Target, a signal transduction histidine kinase from Orientia tsutsugamushi: MENNNIEEKEKQTNLCSRLEAGKLARINCIDSIQYIRHIVNASTVSKLNIEAKVRDKGLNSDSEITKVLTDTSMLVDNLRDHLNDIIFYLDKP

Starting design, a 65-residue minibinder: SKEEILKRLDELSSMIDDVLDELRDLAEKDDDDGEIEIADLLNEIIDYLEEAKDVVKQVIEAIFN

The two are predicted to dock like this:
Amino acid sequence: MENNNIEEKEKQTNLCSRLEAGKLARINCIDSIQYIRHIVNASTVSKLNIEAKVRDKGLNSDSEITKVLTDTSMLVDNLRDHLNDIIFYLDKP
Amino acid sequence: SKEEILKRLDELSSMIDDVLDELRDLAEKDDDDGEIEIADLLNEIIDYLEEAKDVVKQVIEAIFN
């Protein structure tokens, strides 16, 4: 299945709408931020999968792996908080 | 304001870059060490975050460039 064509068309449409007016740009920013929230949620699921694999291999005491996973969790939390702030800021006309 | 939205988008991009650097370093190390399954899962997160960064960049460019 050629999913790339659908994603590229969606991406192009979003960008074209944002070039026309400040109001449209603000609406398109909200749509793009919601899309980033979806990506962040998918990243959280992938992190849980990594944690399970690390445990299965007995690597959960490896400090470098643990540090990276902790830093990734902190990023995801911070991204979610920033996205929520931006959405609240953009929610009013 | 446009300035506040740009500031928050720049902060998101910087936060994503910082974690991408860490994930890439760990994925390379795990791949070199033969932990291919963990490296593949790390690359999955890397791909998601790279996509998020691209969208942030395109929003900035479309609105404020």

The site on the target is almost entirely helical. One stretch runs from S32 to K57 and another from E64 to L90, with L59 in a loop between them. Nonpolar side chains such as I36, I50, V68, L75 and L79 share this surface with polar N78 and H82 and charged K53, K57 and E64.

All structures and binding effects described here are computed predictions, and none is a measurement. Each mutant is compared with the baseline, meaning the best design so far.

## Mutant 1: L41I

If L to I at position 41 is engineered into the binder's second helix, the target is predicted to find it a looser partner. Isoleucine branches next to the backbone and generally suits a helix less well than leucine. That may contribute, but neither version can be placed reliably on the target, so there are no contacts to compare. L41 stays.

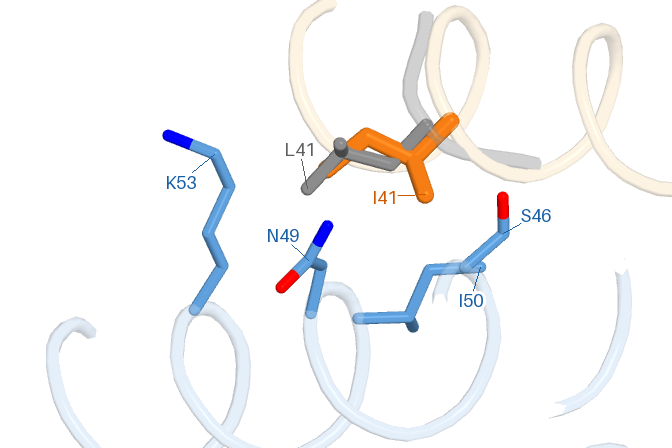
L to I at position 41, with the old side chain in gray, the new one in orange and target residues S46, N49, I50 and K53 in blue. These views use one predicted model apiece and draw its polar contacts as dashes; the text goes by what most predictions agree on, which may be fewer bonds.

## Mutant 2: L23V

Applied to the first helix, L to V at position 23 is predicted to be roughly neutral for binding. The side chain becomes shorter but remains nonpolar. The binder's placement is uncertain with either residue, so the tie says little about what this position prefers. The baseline keeps L23.

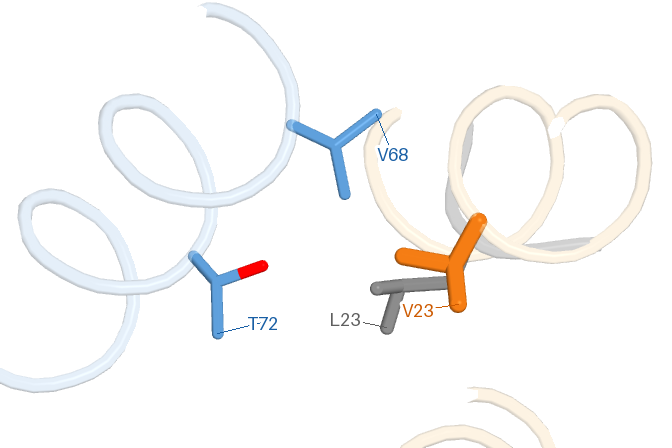
L to V at position 23, with target residues V68 and T72.

## Mutant 3: M15Q

As a variant of the baseline, M to Q at position 15 is a stronger binder in the prediction. The methionine version has no dependable placement, whereas the mutant sits with Q15, in its first helix, grazing target L75 and N78. An amide plausibly suits this partly polar patch, although such light contact does not fully explain the gain. Q15 is carried forward.

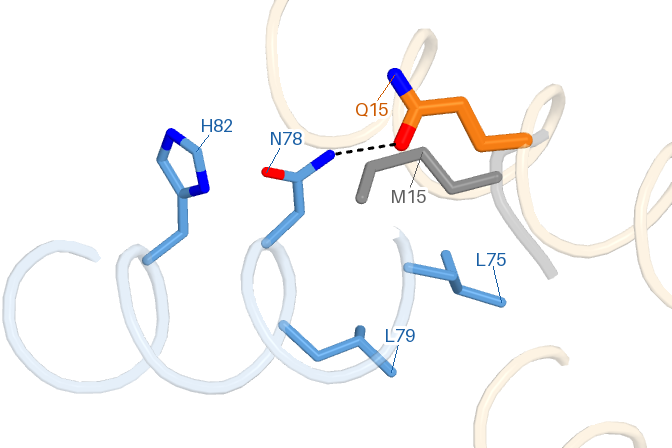
M to Q at position 15, with target residues L75, N78, L79 and H82.

## Mutant 4: I38A

The binder bearing I to A at position 38 is expected to engage the target far less tightly than the baseline does. In the second helix, I38 rests against target K53 and K57; with alanine, the binder can no longer be positioned reliably. Lysine has a long hydrocarbon stem beneath its charge, and alanine is probably too small to cover it. I38 stays.

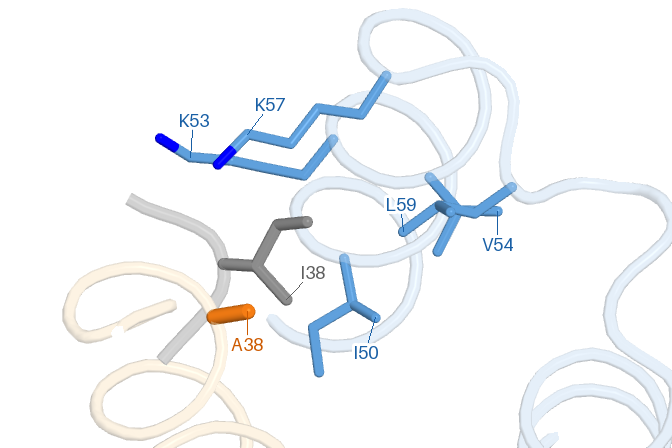
I to A at position 38, with target residues I50, K53, V54, K57 and L59.

## Mutant 5: Q15L

If Q to L at position 15 is introduced, the target is predicted to find the binder a much looser partner. Glutamine lightly brushes target L75 and N78, while leucine leaves the whole binding arrangement uncertain. Its branched, nonpolar end may fit poorly beside target N78. The baseline retains Q15.

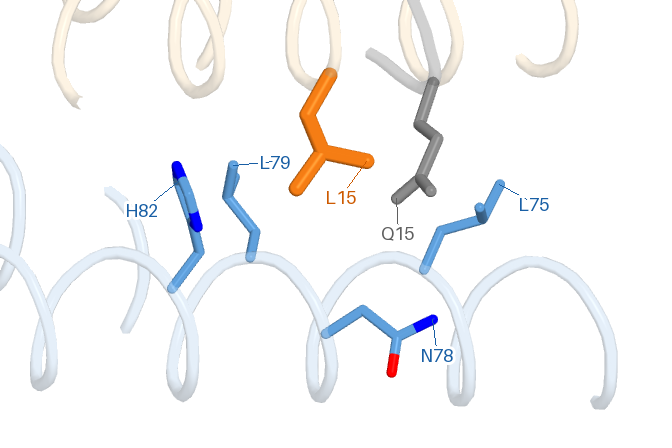
Q to L at position 15, with target residues L75, N78, L79 and H82.

## Mutant 6: N65H

Applied to the binder's last residue, N to H at position 65 is predicted to make little difference to binding. Neither side chain holds a lasting contact with the target from this loop position, which probably explains the indifference. The substitution is not kept.

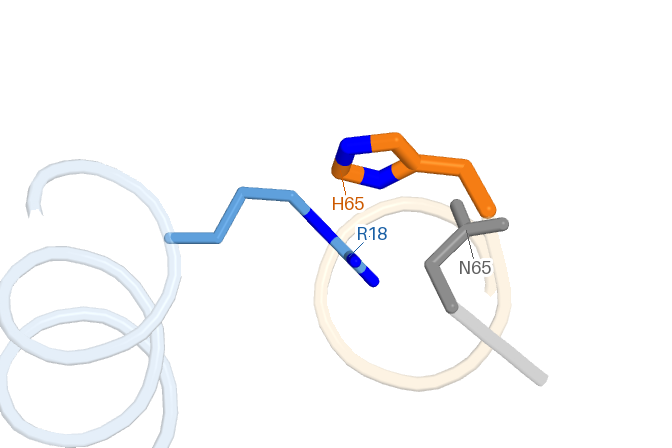
N to H at position 65, with target residue R18.

## Mutant 7: K2I

The variant with K to I at position 2 is modelled as about as effective a binder as the baseline. At the start of the first helix, both residues only skim target Y89. Trading a charge for a nonpolar group seems to offer little when so little surface is shared. K2 remains.

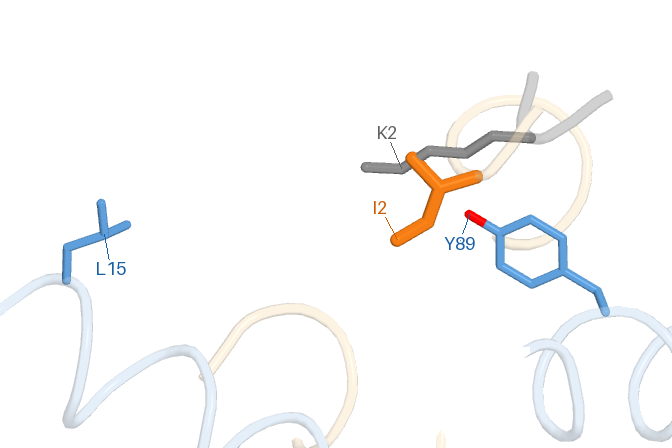
K to I at position 2, with target residues L15 and Y89.

## Mutant 8: D30Q

The binder bearing D to Q at position 30 is predicted to engage the target more tightly than the baseline does. D30, late in the first helix, has no persistent partner on the target. Q30 just reaches target L59 and I65, and binder loop residue E35 also settles against L59. A longer, uncharged side chain is probably easier to accommodate near these nonpolar residues. Q30 joins Q15 in the baseline.

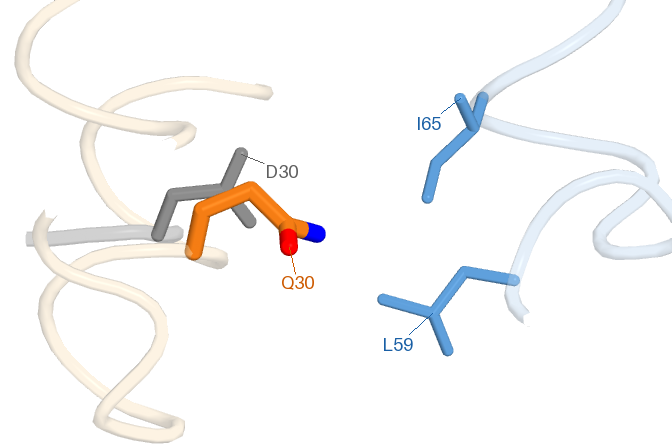
D to Q at position 30, with target residues L59 and I65.

## Mutant 9: V56Y

If V to Y at position 56 is built into the second helix, the target is expected to find the binder a tighter partner. Valine hardly reaches target I36, whereas tyrosine lies against target L79 and H82 and hydrogen bonds to H82. The ring appears to span a gap that valine cannot, bringing a polar group to the histidine.

Contacts shift elsewhere too. Binder I5 gains a backbone hydrogen bond to target H82, and binder Q15 and Y48 pack against target L75 and S43, respectively. Binder L9, E35 and I38 lose their respective packing with target I86, L59 and K53. Y56 is carried forward.

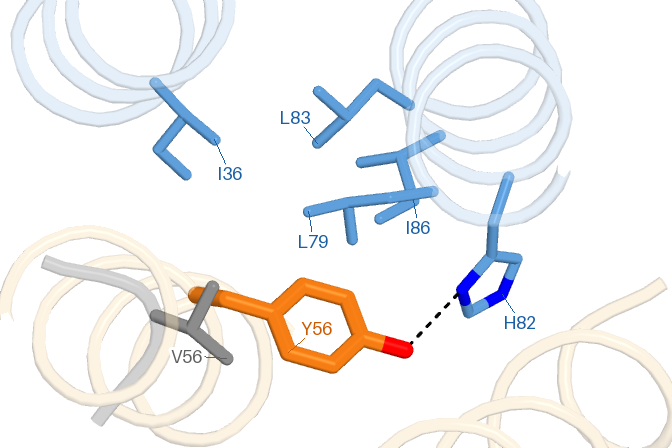
V to Y at position 56, with target residues I36, L79, H82, L83 and I86.

## Mutant 10: L12I

Applied to this baseline, L to I at position 12 is predicted to be beneficial for binding. From the first helix, leucine meets target N78, L79 and H82. Isoleucine keeps L79 and H82 but gives up N78, and binder I45 loses its packing against target S43. These losses do not explain the gain, though the new shape may fit more comfortably. I12 enters the baseline.

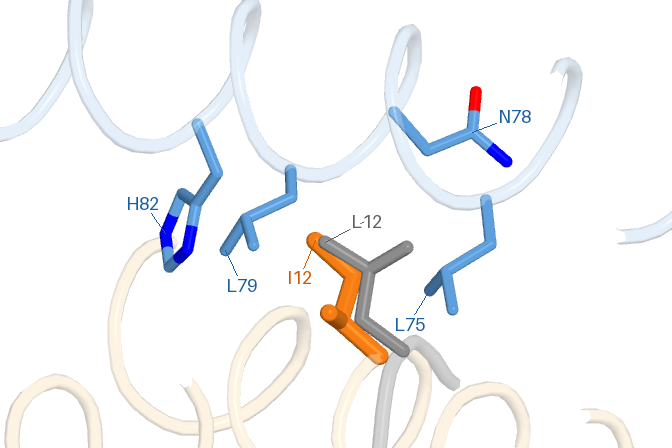
L to I at position 12, with target residues L75, N78, L79 and H82.

## Mutant 11: Q15M

As a variant of the baseline, Q to M at position 15 is computed to bind about equally well. Both residues lie against target L75, and methionine replaces the hydrogen bond to target N78 with packing. Binder R8 now hydrogen bonds to N78, which may compensate. Binder L41 also gains contact with target S46, while binder L49 loses target L75.

Glutamine outranks methionine in the starting design, so the preference evidently depends on the rest of the sequence. Q15 stays.

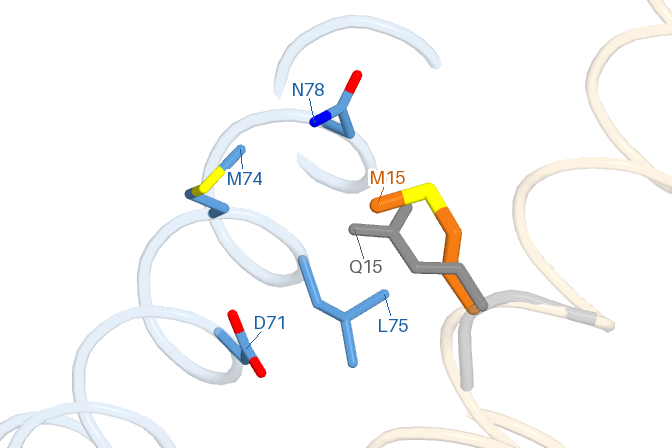
Q to M at position 15, with target residues D71, M74, L75 and N78.

## Mutant 12: L23W

The binder bearing L to W at position 23 is predicted to hold the target far less tightly than the baseline does. Leucine rests on target V68. Tryptophan also reaches target I50 and T72, with a hydrogen bond to T72, and binder I5 gains packing with target I86.

In the second helix, however, binder E44 loses its hydrogen bond to target S46, and binder I45 and L49 part from target K47 and L75. The bulky ring may be wedging that helix away. L23 is retained.

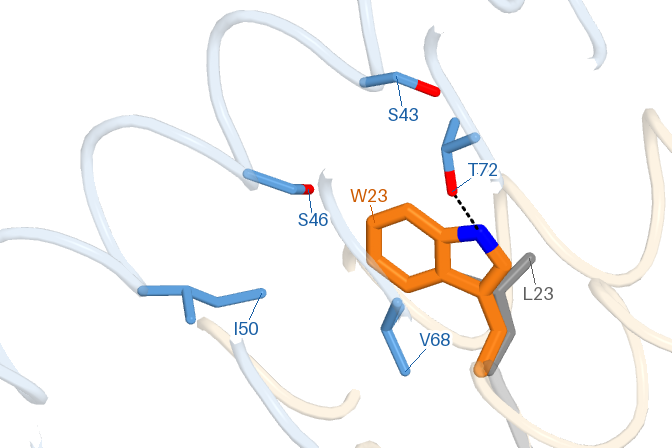
L to W at position 23, with the old binder laid onto the new pose and target residues S43, S46, I50, V68 and T72.

## Mutant 13: V59W

With V to W at position 59, late in the second helix, the target is predicted to find the binder a looser partner. Valine sits against nonpolar target I33, while tryptophan meets the small, polar S32 instead. Binder I5 and I38 gain packing, but binder L41, Y48 and I63 lose target K53, S43 and Y89, respectively. The ring probably cannot fit where valine does and shifts the interface. V59 stays.

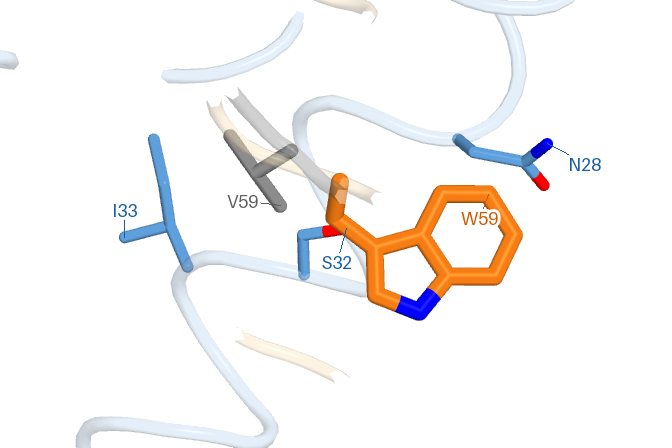
V to W at position 59, with target residues N28, S32 and I33.

## Mutant 14: Y56Q

Applied to the baseline, Y to Q at position 56 is predicted to be detrimental to binding. Tyrosine's packing and hydrogen bond give way to glancing contact with target I36, L79 and H82. Binder V55 also loses target Y35, though binder R8 gains a salt bridge with target D85. Since both valine and glutamine fall short here, ring size together with polarity seems to matter. Y56 remains.

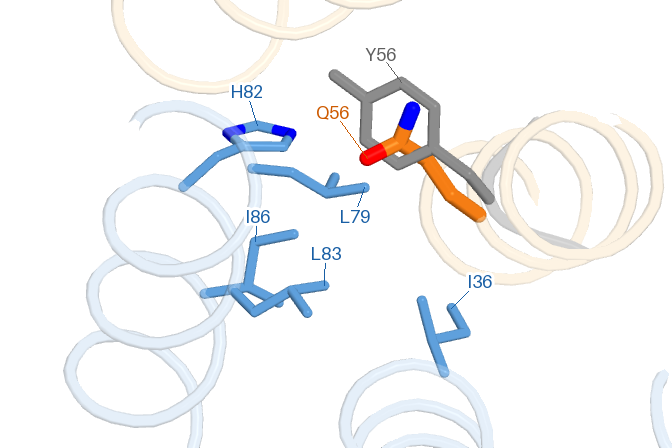
Y to Q at position 56, with target residues I36, L79, H82, L83 and I86.

## Mutant 15: I12N

The variant with I to N at position 12 is modelled as a weaker binder than the baseline. Asparagine keeps contact with target L79 but loses H82, and binder L41 parts from target K53. Binder R8 gains salt bridges with target D81 and D85, and binder I16 meets target L79. These gains apparently do not repay the cost of putting a polar amide where a hydrocarbon fits. I12 is kept.

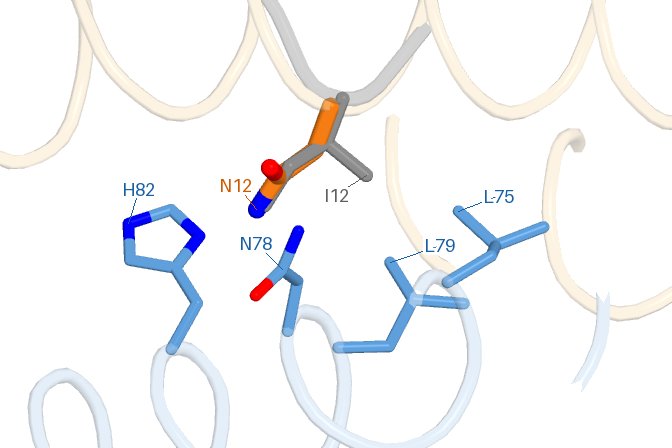
I to N at position 12, with target residues L75, N78, L79 and H82.

## Mutant 16: A62T

The binder bearing A to T at position 62 is expected to engage the target about as tightly as the baseline does. Near the end of the second helix, alanine makes no lasting contact. Threonine reaches target C29, and binder I38 regains target K53, but these additions seem to count for little. A62 stays.

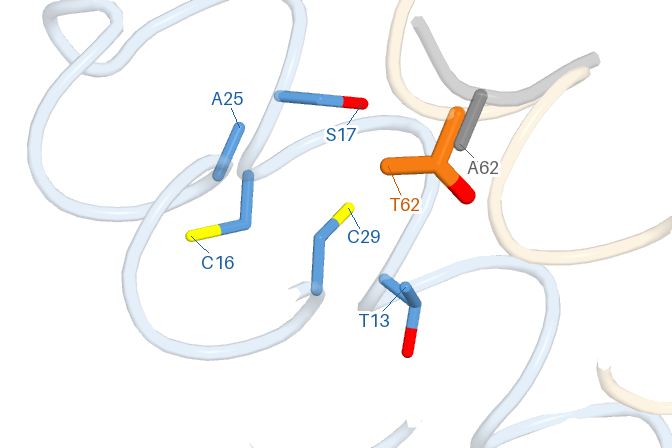
A to T at position 62, with target residues T13, C16, S17, A25 and C29.

## What the target wants

The best design overall is mutant 10, which carries Q15, Q30, Y56 and I12. It is predicted to bind far better than the starting design, and its interface is modelled with confidence.

Its sequence: SKEEILKRLDEISSQIDDVLDELRDLAEKQDDDGEIEIADLLNEIIDYLEEAKDVYKQVIEAIFN

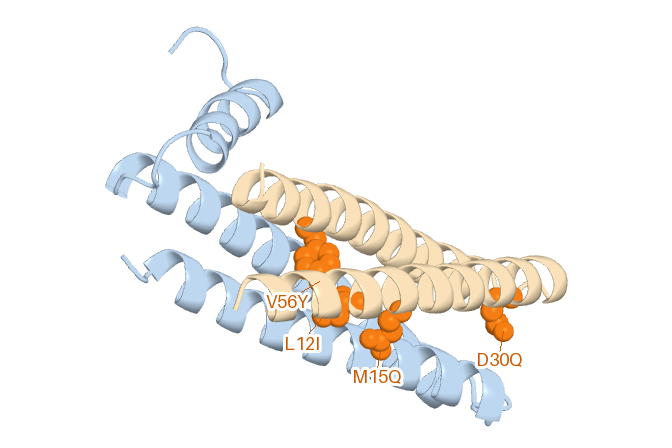
The whole final complex, with the target in pale blue, the binder in pale orange and side chains that differ from the start as orange spheres.

The predictions favor a binder that covers target L79 and H82 from both helices. At binder position 56, that means tyrosine, which both packs and hydrogen bonds. At position 12, isoleucine is preferred over leucine or asparagine. Position 15, facing target L75 and N78, suits a long, flexible side chain: glutamine, or methionine in the final background. At position 30, neutral glutamine is favored over aspartate.

Medium-sized nonpolar side chains are favored at binder positions 23, 38, 41 and 59. In the final model, binder V19, I45, Y48, V55 and I63 extend the packing. Salt bridges join binder E22 to target K67, binder K29 to target E64, and binder E37 to target K53 and K57. No substitution tests these additional positions.

The predictions argue against tryptophan at binder positions 23 and 59, alanine at 38, leucine at 15 and, in the starting background, isoleucine at 41. The substitutions near the chain ends, at 2, 62 and 65, change little. What the predictions favor throughout is a side chain that fits its own patch while leaving both helices seated on the target.